Scientist: The target is a dehydrogenase from Entomomonas, possibly just one domain.

Target sequence: MSQSITTTLEQLAHVRQILVALTETEQVSADEHALFIERFDELMQLLQDNAEDSQYLGQEIISQIFFRYPQVAHLIPRELLWFFGGDCLHFMPDEEIDLFQQLEDLQYQAESNGESFNWLQAKQQLLQKKP

Starting binder: MISLEEAERLAREALRKARGAESREEVARILMELIEKVPEDNEEFREILYEIFRETRSLRVFARKFFFEFLRLFRRRLRRR

In silico complex, binder last:
Amino acid sequence: MSQSITTTLEQLAHVRQILVALTETEQVSADEHALFIERFDELMQLLQDNAEDSQYLGQEIISQIFFRYPQVAHLIPRELLWFFGGDCLHFMPDEEIDLFQQLEDLQYQAESNGESFNWLQAKQQLLQKKP
Amino acid sequence: MISLEEAERLAREALRKARGAESREEVARILMELIEKVPEDNEEFREILYEIFRETRSLRVFARKFFFEFLRLFRRRLRRR
Repeated sequence: MSQSITTTLEQLAHVRQILVALTETEQVSADEHALFIERFDELMQLLQDNAEDSQYLGQEIISQIFFRYPQVAHLIPRELLWFFGGDCLHFMPDEEIDLFQQLEDLQYQAESNGESFNWLQAKQQLLQKKP
Repeated sequence: MISLEEAERLAREALRKARGAESREEVARILMELIEKVPEDNEEFREILYEIFRETRSLRVFARKFFFEFLRLFRRRLRRR
């Protein structure tokens, strides 16, 4: 209901590019990093296949970035944390959770009325209203 | 058994009420009311609610985690029928 699988895969591909770039910086163990990238690819494949357990795997993998790769954690799209939920939510302050919940409520209302919904536009509008 | 669409509507209504809550106990009360709208044995929903309540300090995280698990469990029950 929040964002499409297609959008989520695009965001995961972006995160994957960031993780691959870390290999070139000598900041990570090559063997451990390769295993993590392999797990990341497994997640992307499960999502492409619309597999039932993909969200639990995503919760584990995305939250692990904050522990294993803190130097790039700030580059993870916040929408990925929201999409997967679970332990990912612990990395979102209450104000951010309120924002995303409000966005999801607006999306649900629009879709219930047969209307399209532009998530990024709505997010920008809500952020402009906050002091 | 209510439909998945109806379960989602009810769960989202509960989330909207929980945004006004001022304590974890108030959130739990709102989510219990949601569980009571499931017309069949809801013991598994109550067990999940209690588990998340014990593990989660944030009101927002508590409500959102339960929302995911509520719909996931409900979806699994529909598939097994």

Colleague: The structures and binding effects, however plausible, are computed rather than measured.

Scientist: Is mutating the binder's lysine 65 to histidine predicted to improve on the starting design, our baseline?

Colleague: No, it is a step backward. Lys65, on helix 4, forms a salt bridge with target Asp87, hydrogen-bonds to His90 and rests against Gly86. Histidine keeps only the Gly86 contact, perhaps because it is shorter and mostly uncharged.

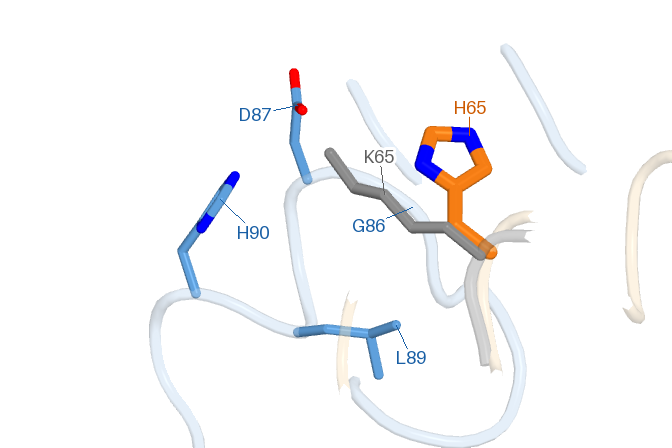
Lysine 65 to histidine near target Gly86, Asp87 and His90, with the old side chain gray, the new orange and the target blue. Only one of the repeated predictions is pictured each time, with dashes for its possible hydrogen bonds; some don't hold up in repeat predictions, and the text doesn't count them.

Scientist: Is predicted binding better, worse or the same with glutamate 5 to aspartate, arginine 60 to alanine, lysine 65 to aspartate and arginine 72 to lysine?

Colleague: Far worse, with no reliable binding pose. Alanine cannot replace binder Arg60's salt bridge to target Asp98, and Asp65 could repel target Asp87, though neither mutation is isolated.

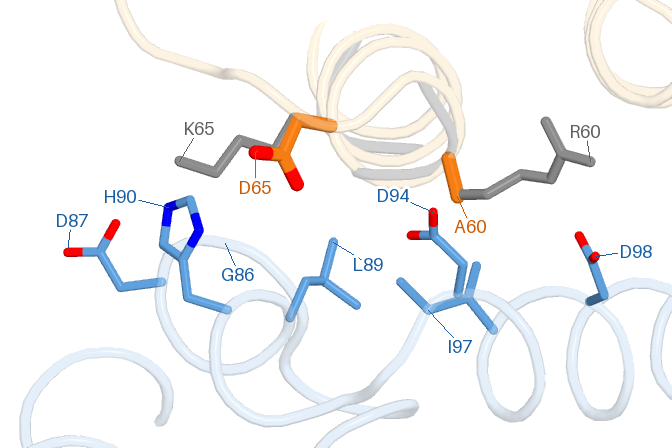
Arginine 60 to alanine and lysine 65 to aspartate, overlaid on the baseline pose near target Asp87 and Asp98.

Scientist: Are leucine 15 to glutamine, serine 58 to arginine, lysine 65 to leucine and arginine 72 to threonine expected to make the binder stickier?

Colleague: No, far less sticky, and its placement becomes uncertain. The binder's loop residue Ser58 hydrogen-bonds to target Asp94, and Arg72 to target Tyr56. Disturbing these along with Lys65's salt bridge may be too much.

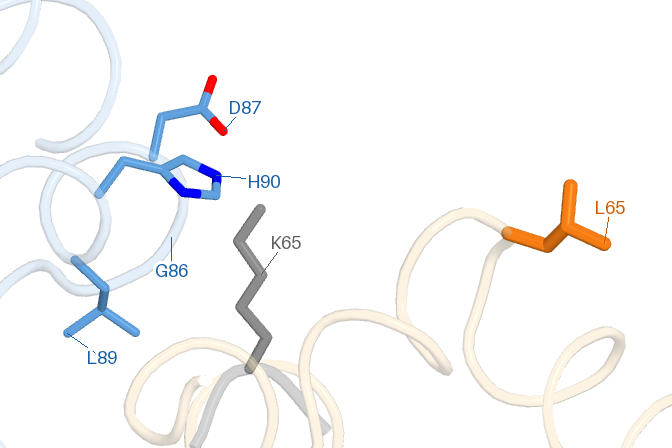
Lysine 65 to leucine, overlaid on the baseline pose near target Asp87 and His90.

Scientist: If built, would arginine 60 to lysine alone beat the baseline?

Colleague: Probably not; they are predicted to be even. Both side chains lie against target Asp94, Ile97 and Asp98 and pair with Asp98's charge. Either long, positive residue seems to serve.

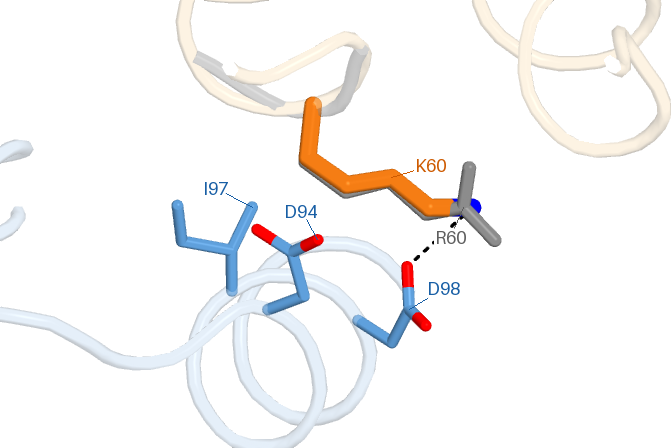
Arginine 60 to lysine beside target Asp94, Ile97 and Asp98.

Scientist: Is phenylalanine 68 to glutamine a predicted improvement?

Colleague: Yes, and it becomes the baseline. On helix 4, Phe68 leans against target Gly85, whereas glutamine hydrogen-bonds to the backbone of Gly86. Glycine leaves its backbone accessible, so an amide may suit this loop better than a ring. The gain comes despite binder Lys65 losing its packing against target His90.

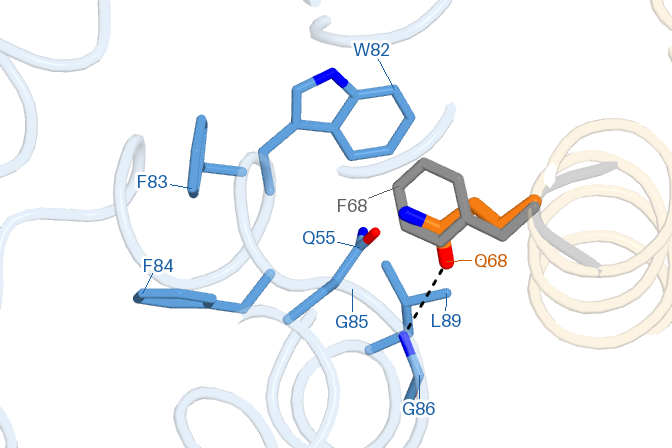
Phenylalanine 68 to glutamine near target Trp82, Gly85 and Gly86.

Scientist: How does arginine 72 to leucine compare in predicted binding?

Colleague: About the same, so the baseline stays. Leucine gives up the hydrogen bond to target Tyr56 but still touches that residue, suggesting that nonpolar contact is enough here.

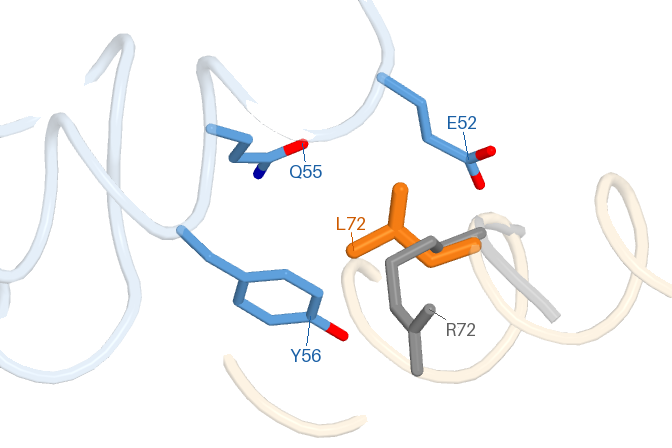
Arginine 72 to leucine near target Gln55 and Tyr56.

Scientist: Is arginine 76 to lysine expected to tighten binding?

Colleague: No, it is likely unchanged. Arg76, late in helix 4, forms a salt bridge with target Glu52, while lysine finds no lasting partner. That pairing apparently contributes little.

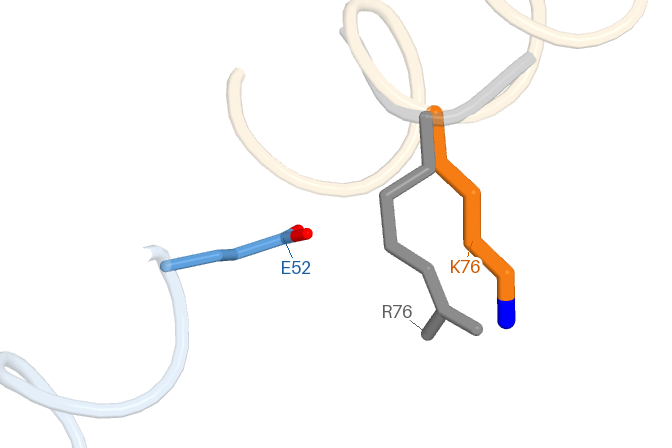
Arginine 76 to lysine near target Glu52.

Scientist: Would glutamate 8 to methionine, arginine 12 to valine, arginine 60 to methionine and glutamine 68 to asparagine outperform the baseline?

Colleague: Probably not; they fall far short, with no dependable pose predicted. The charges that pair binder Arg12 with target Glu104 and binder Arg60 with target Asp98 disappear, and asparagine may be too short to reach the target backbone. Any of these could contribute.

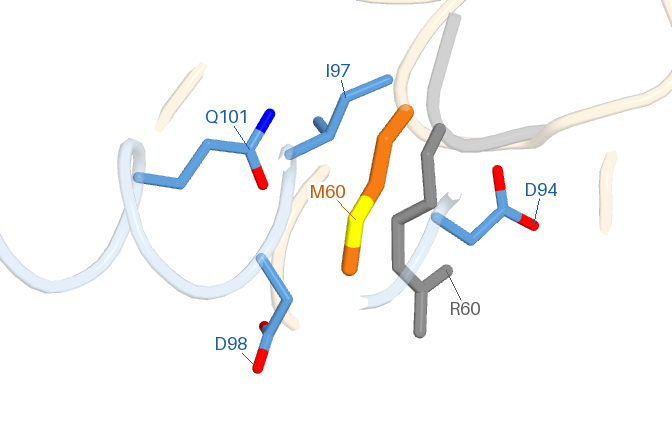
Arginine 60 to methionine near target Asp94, Ile97 and Asp98.

Scientist: Is a trial of glutamate 8 to lysine, arginine 9 to methionine, arginine 12 to lysine and lysine 65 to arginine predicted to help?

Colleague: No, it is a large step backward. Yet on helix 1, Lys8 and Lys12 still touch target Tyr108, and Lys12 still pairs with Glu104, although with less packing. Binder Arg65 keeps the bridge to target Asp87. These small differences don't explain the drop.

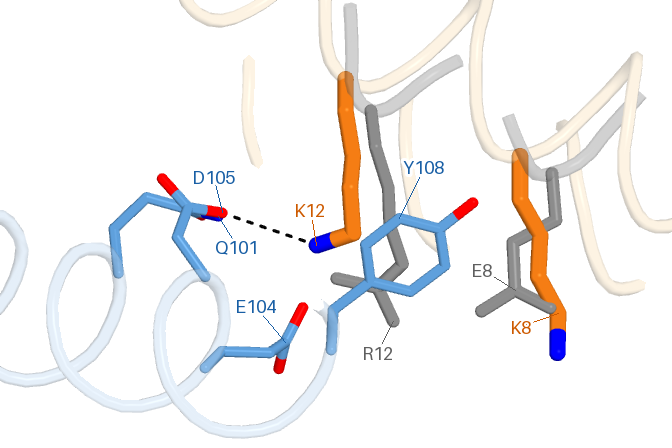
Arginine 12 to lysine and glutamate 8 to lysine near target Glu104 and Tyr108.

Scientist: Where do the predictions put arginine 12 to serine, arginine 16 to asparagine, arginine 60 to glutamine and arginine 72 to lysine?

Colleague: Far below the baseline, without a settled pose. The binder sheds positive charges facing target Glu104, Asp105 and Asp98, which plausibly weakens its attraction to this acidic helix.

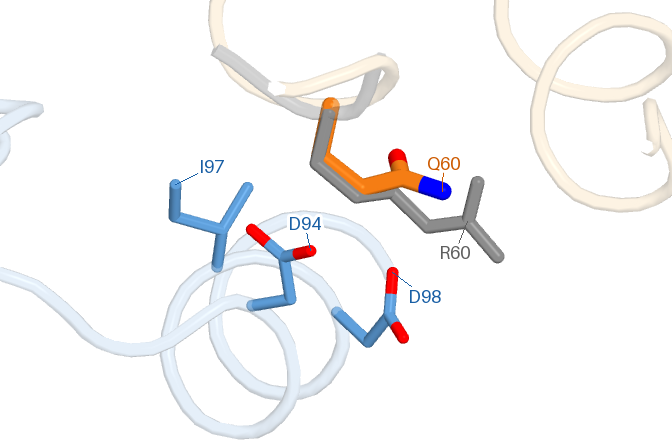
Arginine 60 to glutamine near target Asp94, Ile97 and Asp98.

Scientist: Are arginine 19 to glutamate, arginine 64 to valine, phenylalanine 67 to methionine and arginine 76 to lysine expected to make it stickier?

Colleague: No, much less sticky, and no convincing pose emerges. Binder Arg64 lies against target Trp82 and Leu89, hydrogen-bonds to Gln101 and pairs with Glu104. Valine has neither that reach nor that charge, making it a suspect, but Glu19 also brings negative charge toward an acidic surface.

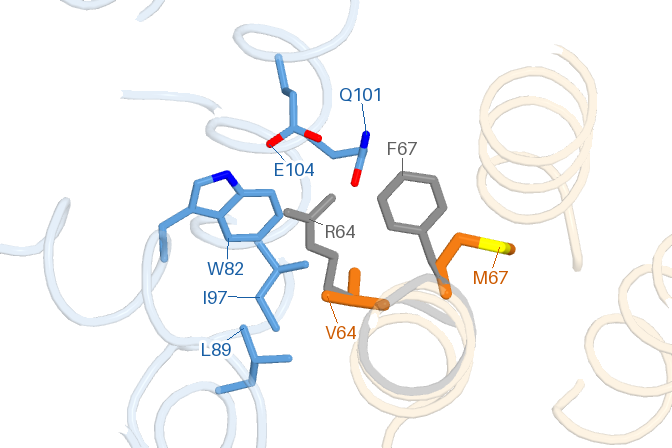
Arginine 64 to valine and phenylalanine 67 to methionine, overlaid on the baseline pose near target Trp82, Leu89, Gln101 and Glu104.

Scientist: With Gln68 now in the binder, would arginine 60 to lysine come out ahead?

Colleague: Probably not; the prediction is again a tie. Lysine preserves the packing and the salt bridge to target Asp98.

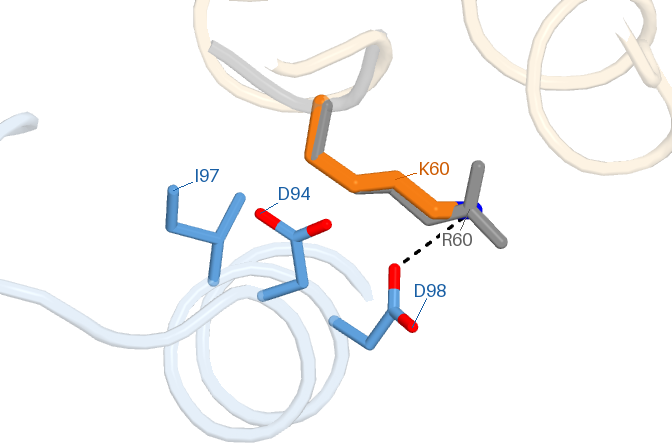
Arginine 60 to lysine next to target Asp94, Ile97 and Asp98.

Scientist: Is arginine 72 to methionine a predicted improvement?

Colleague: No, roughly equal. Methionine trades the hydrogen bond to target Tyr56 for packing against both Gln55 and Tyr56. As with leucine, the charge seems dispensable.

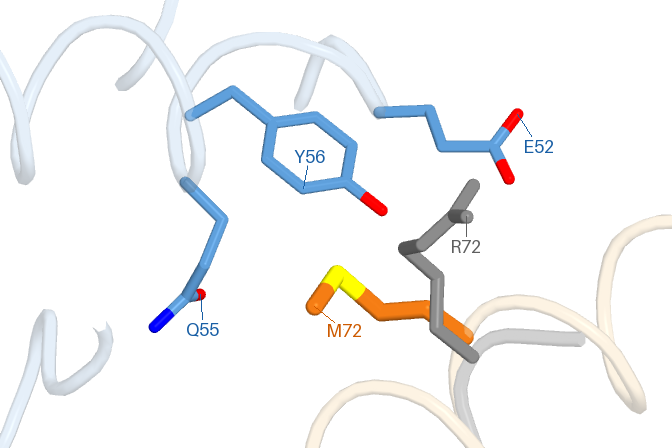
Arginine 72 to methionine near target Gln55 and Tyr56.

Scientist: Is arginine 79 to glycine computed to bind better, worse or the same?

Colleague: The same. It removes a salt bridge from the end of helix 4 to target Glu52, perhaps one too exposed to water to matter much.

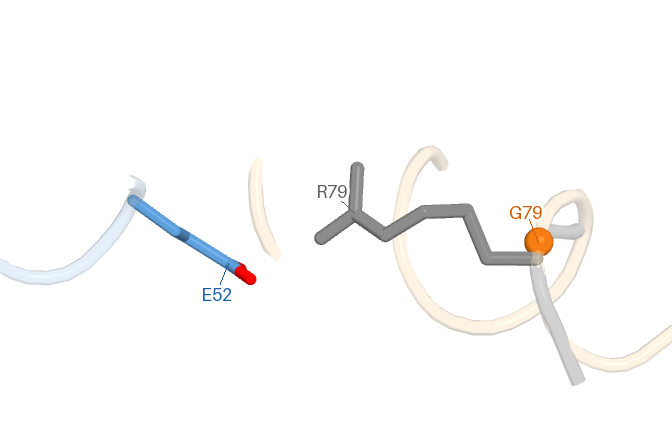
Arginine 79 to glycine near target Glu52.

Scientist: Are proline 39 to valine, arginine 60 to lysine, lysine 65 to methionine and arginine 72 to leucine expected to strengthen binding?

Colleague: Yes, and all four carry into the new baseline. Binder Lys60 keeps its contacts, Met65 stays against target Gly86 without the Asp87 bridge, and Leu72 moves from target Tyr56 to Gln55. Binder Gln68 switches its hydrogen bond to the backbone of target Trp82. Position 39, in a loop, has no steady contact either way. The mutations at 60 and 72 are neutral alone, so the gain may come from the other two or from the combination.

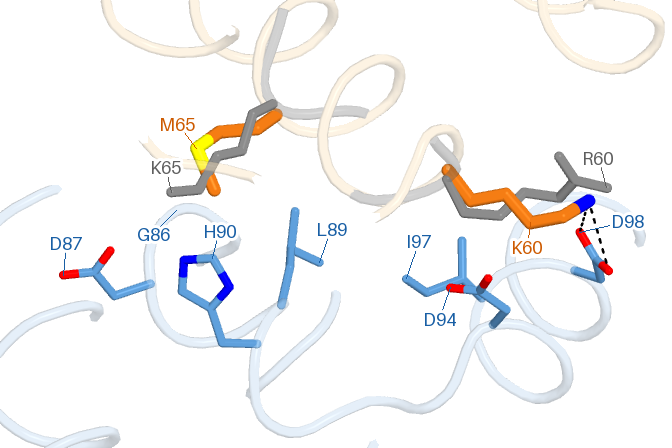
Arginine 60 to lysine and lysine 65 to methionine near target Gly86, Asp87 and Asp98.

Scientist: Would glutamate 8 to tryptophan, serine 58 to asparagine, glutamate 69 to alanine and arginine 76 to tyrosine beat that?

Colleague: Probably not; they are predicted to fall short. Binder Asn58 keeps the bond to target Asp94, but Trp8 only grazes target Tyr108, Ala69 loses the hydrogen bond to Tyr56, and Tyr76 loses Glu52. Elsewhere, binder Arg64 drops its bond to target Gln101, while Arg12 gains a bridge to Asp105 but packs less against Glu104. The losses may add up.

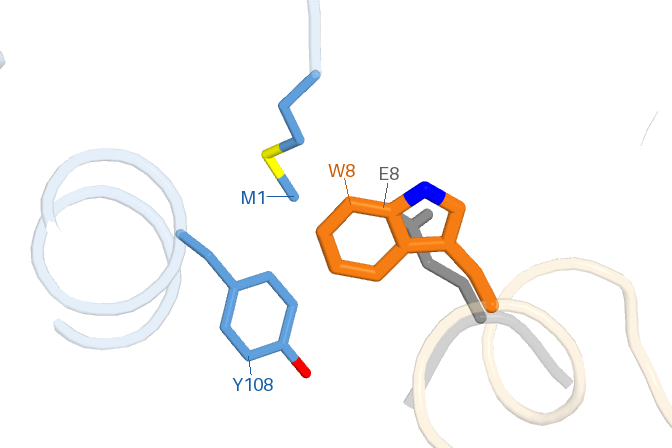
Glutamate 8 to tryptophan near target Met1 and Tyr108.

Scientist: Is arginine 19 to asparagine predicted to be an advance?

Colleague: No, about equal. On helix 1, Arg19 pairs with target Asp105, whereas asparagine just brushes Gln101. Binder Gln68 also loses its bond to target Trp82, so neither interaction looks essential here.

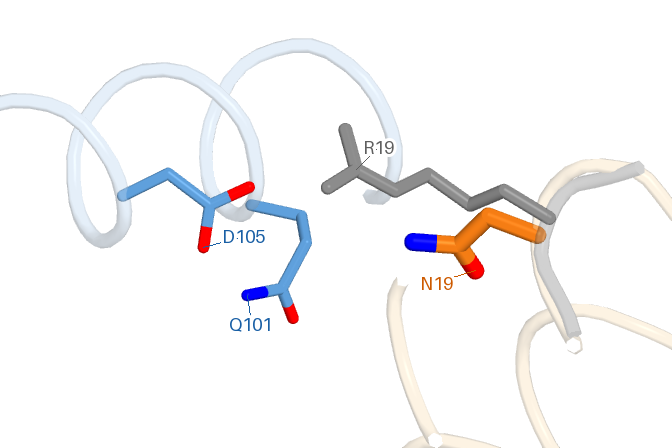
Arginine 19 to asparagine near target Gln101 and Asp105.

Scientist: How does reverting lysine 60 to arginine fare in the predictions?

Colleague: The same as the baseline. Contacts with target Asp94, Ile97 and Asp98 persist, and binder Gln68's backbone hydrogen bond again lapses without evident cost.

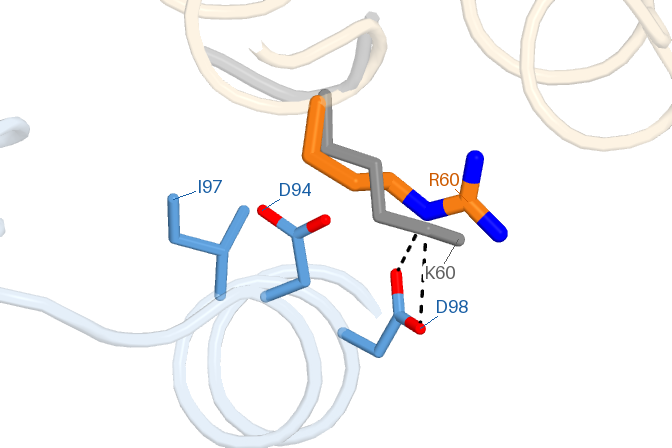
Lysine 60 to arginine beside target Asp94, Ile97 and Asp98.

Scientist: Is arginine 75 to glutamate expected to make the binder stickier?

Colleague: No, likely unchanged. Neither side chain at this helix 4 position holds a steady target contact, which may be why reversing the charge is tolerated.

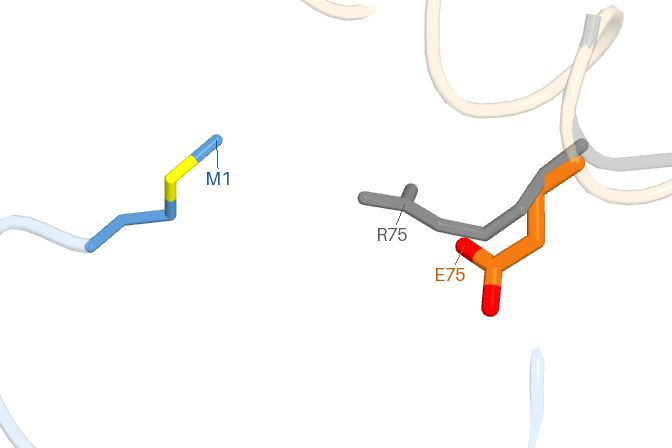
Arginine 75 to glutamate with target Met1.

Scientist: Which design is best overall?

Colleague: The one with Val39, Lys60, Met65, Gln68 and Leu72. It has a confidently modelled interface and is predicted to bind far better than the start.

Final binder: MISLEEAERLAREALRKARGAESREEVARILMELIEKVVEDNEEFREILYEIFRETRSLKVFARMFFQEFLLLFRRRLRRR

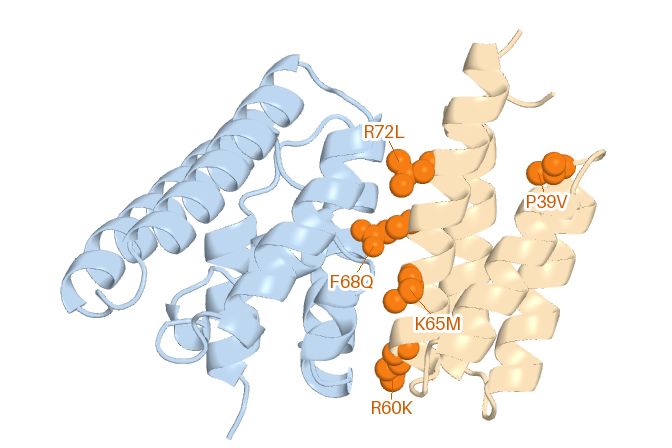
The final complex, with the target pale blue, the binder pale orange and the changed side chains as orange spheres.

Scientist: What does this target want from a binder?

Colleague: The predictions favor long, positive side chains facing its acidic helix: arginine or lysine at binder position 60 for target Asp98, and arginines at 12 and 64 for Glu104. That inference is tentative, since these charges are only removed alongside other mutations.

Around them, the favored binder has Val61 against target Leu89 and Ile97, Ser58 bonding to Asp94, Glu69 bonding to Tyr56, and Glu8 against Tyr108. At the target's glycine loop, glutamine is preferred to phenylalanine at binder position 68, and methionine at 65 fits within the best combination. Position 72 accepts nonpolar residues, while 19, 75, 76 and 79 each tolerate a substitution. The predictions argue against histidine at 65, and against stripping several charged or hydrogen-bonding contacts at once.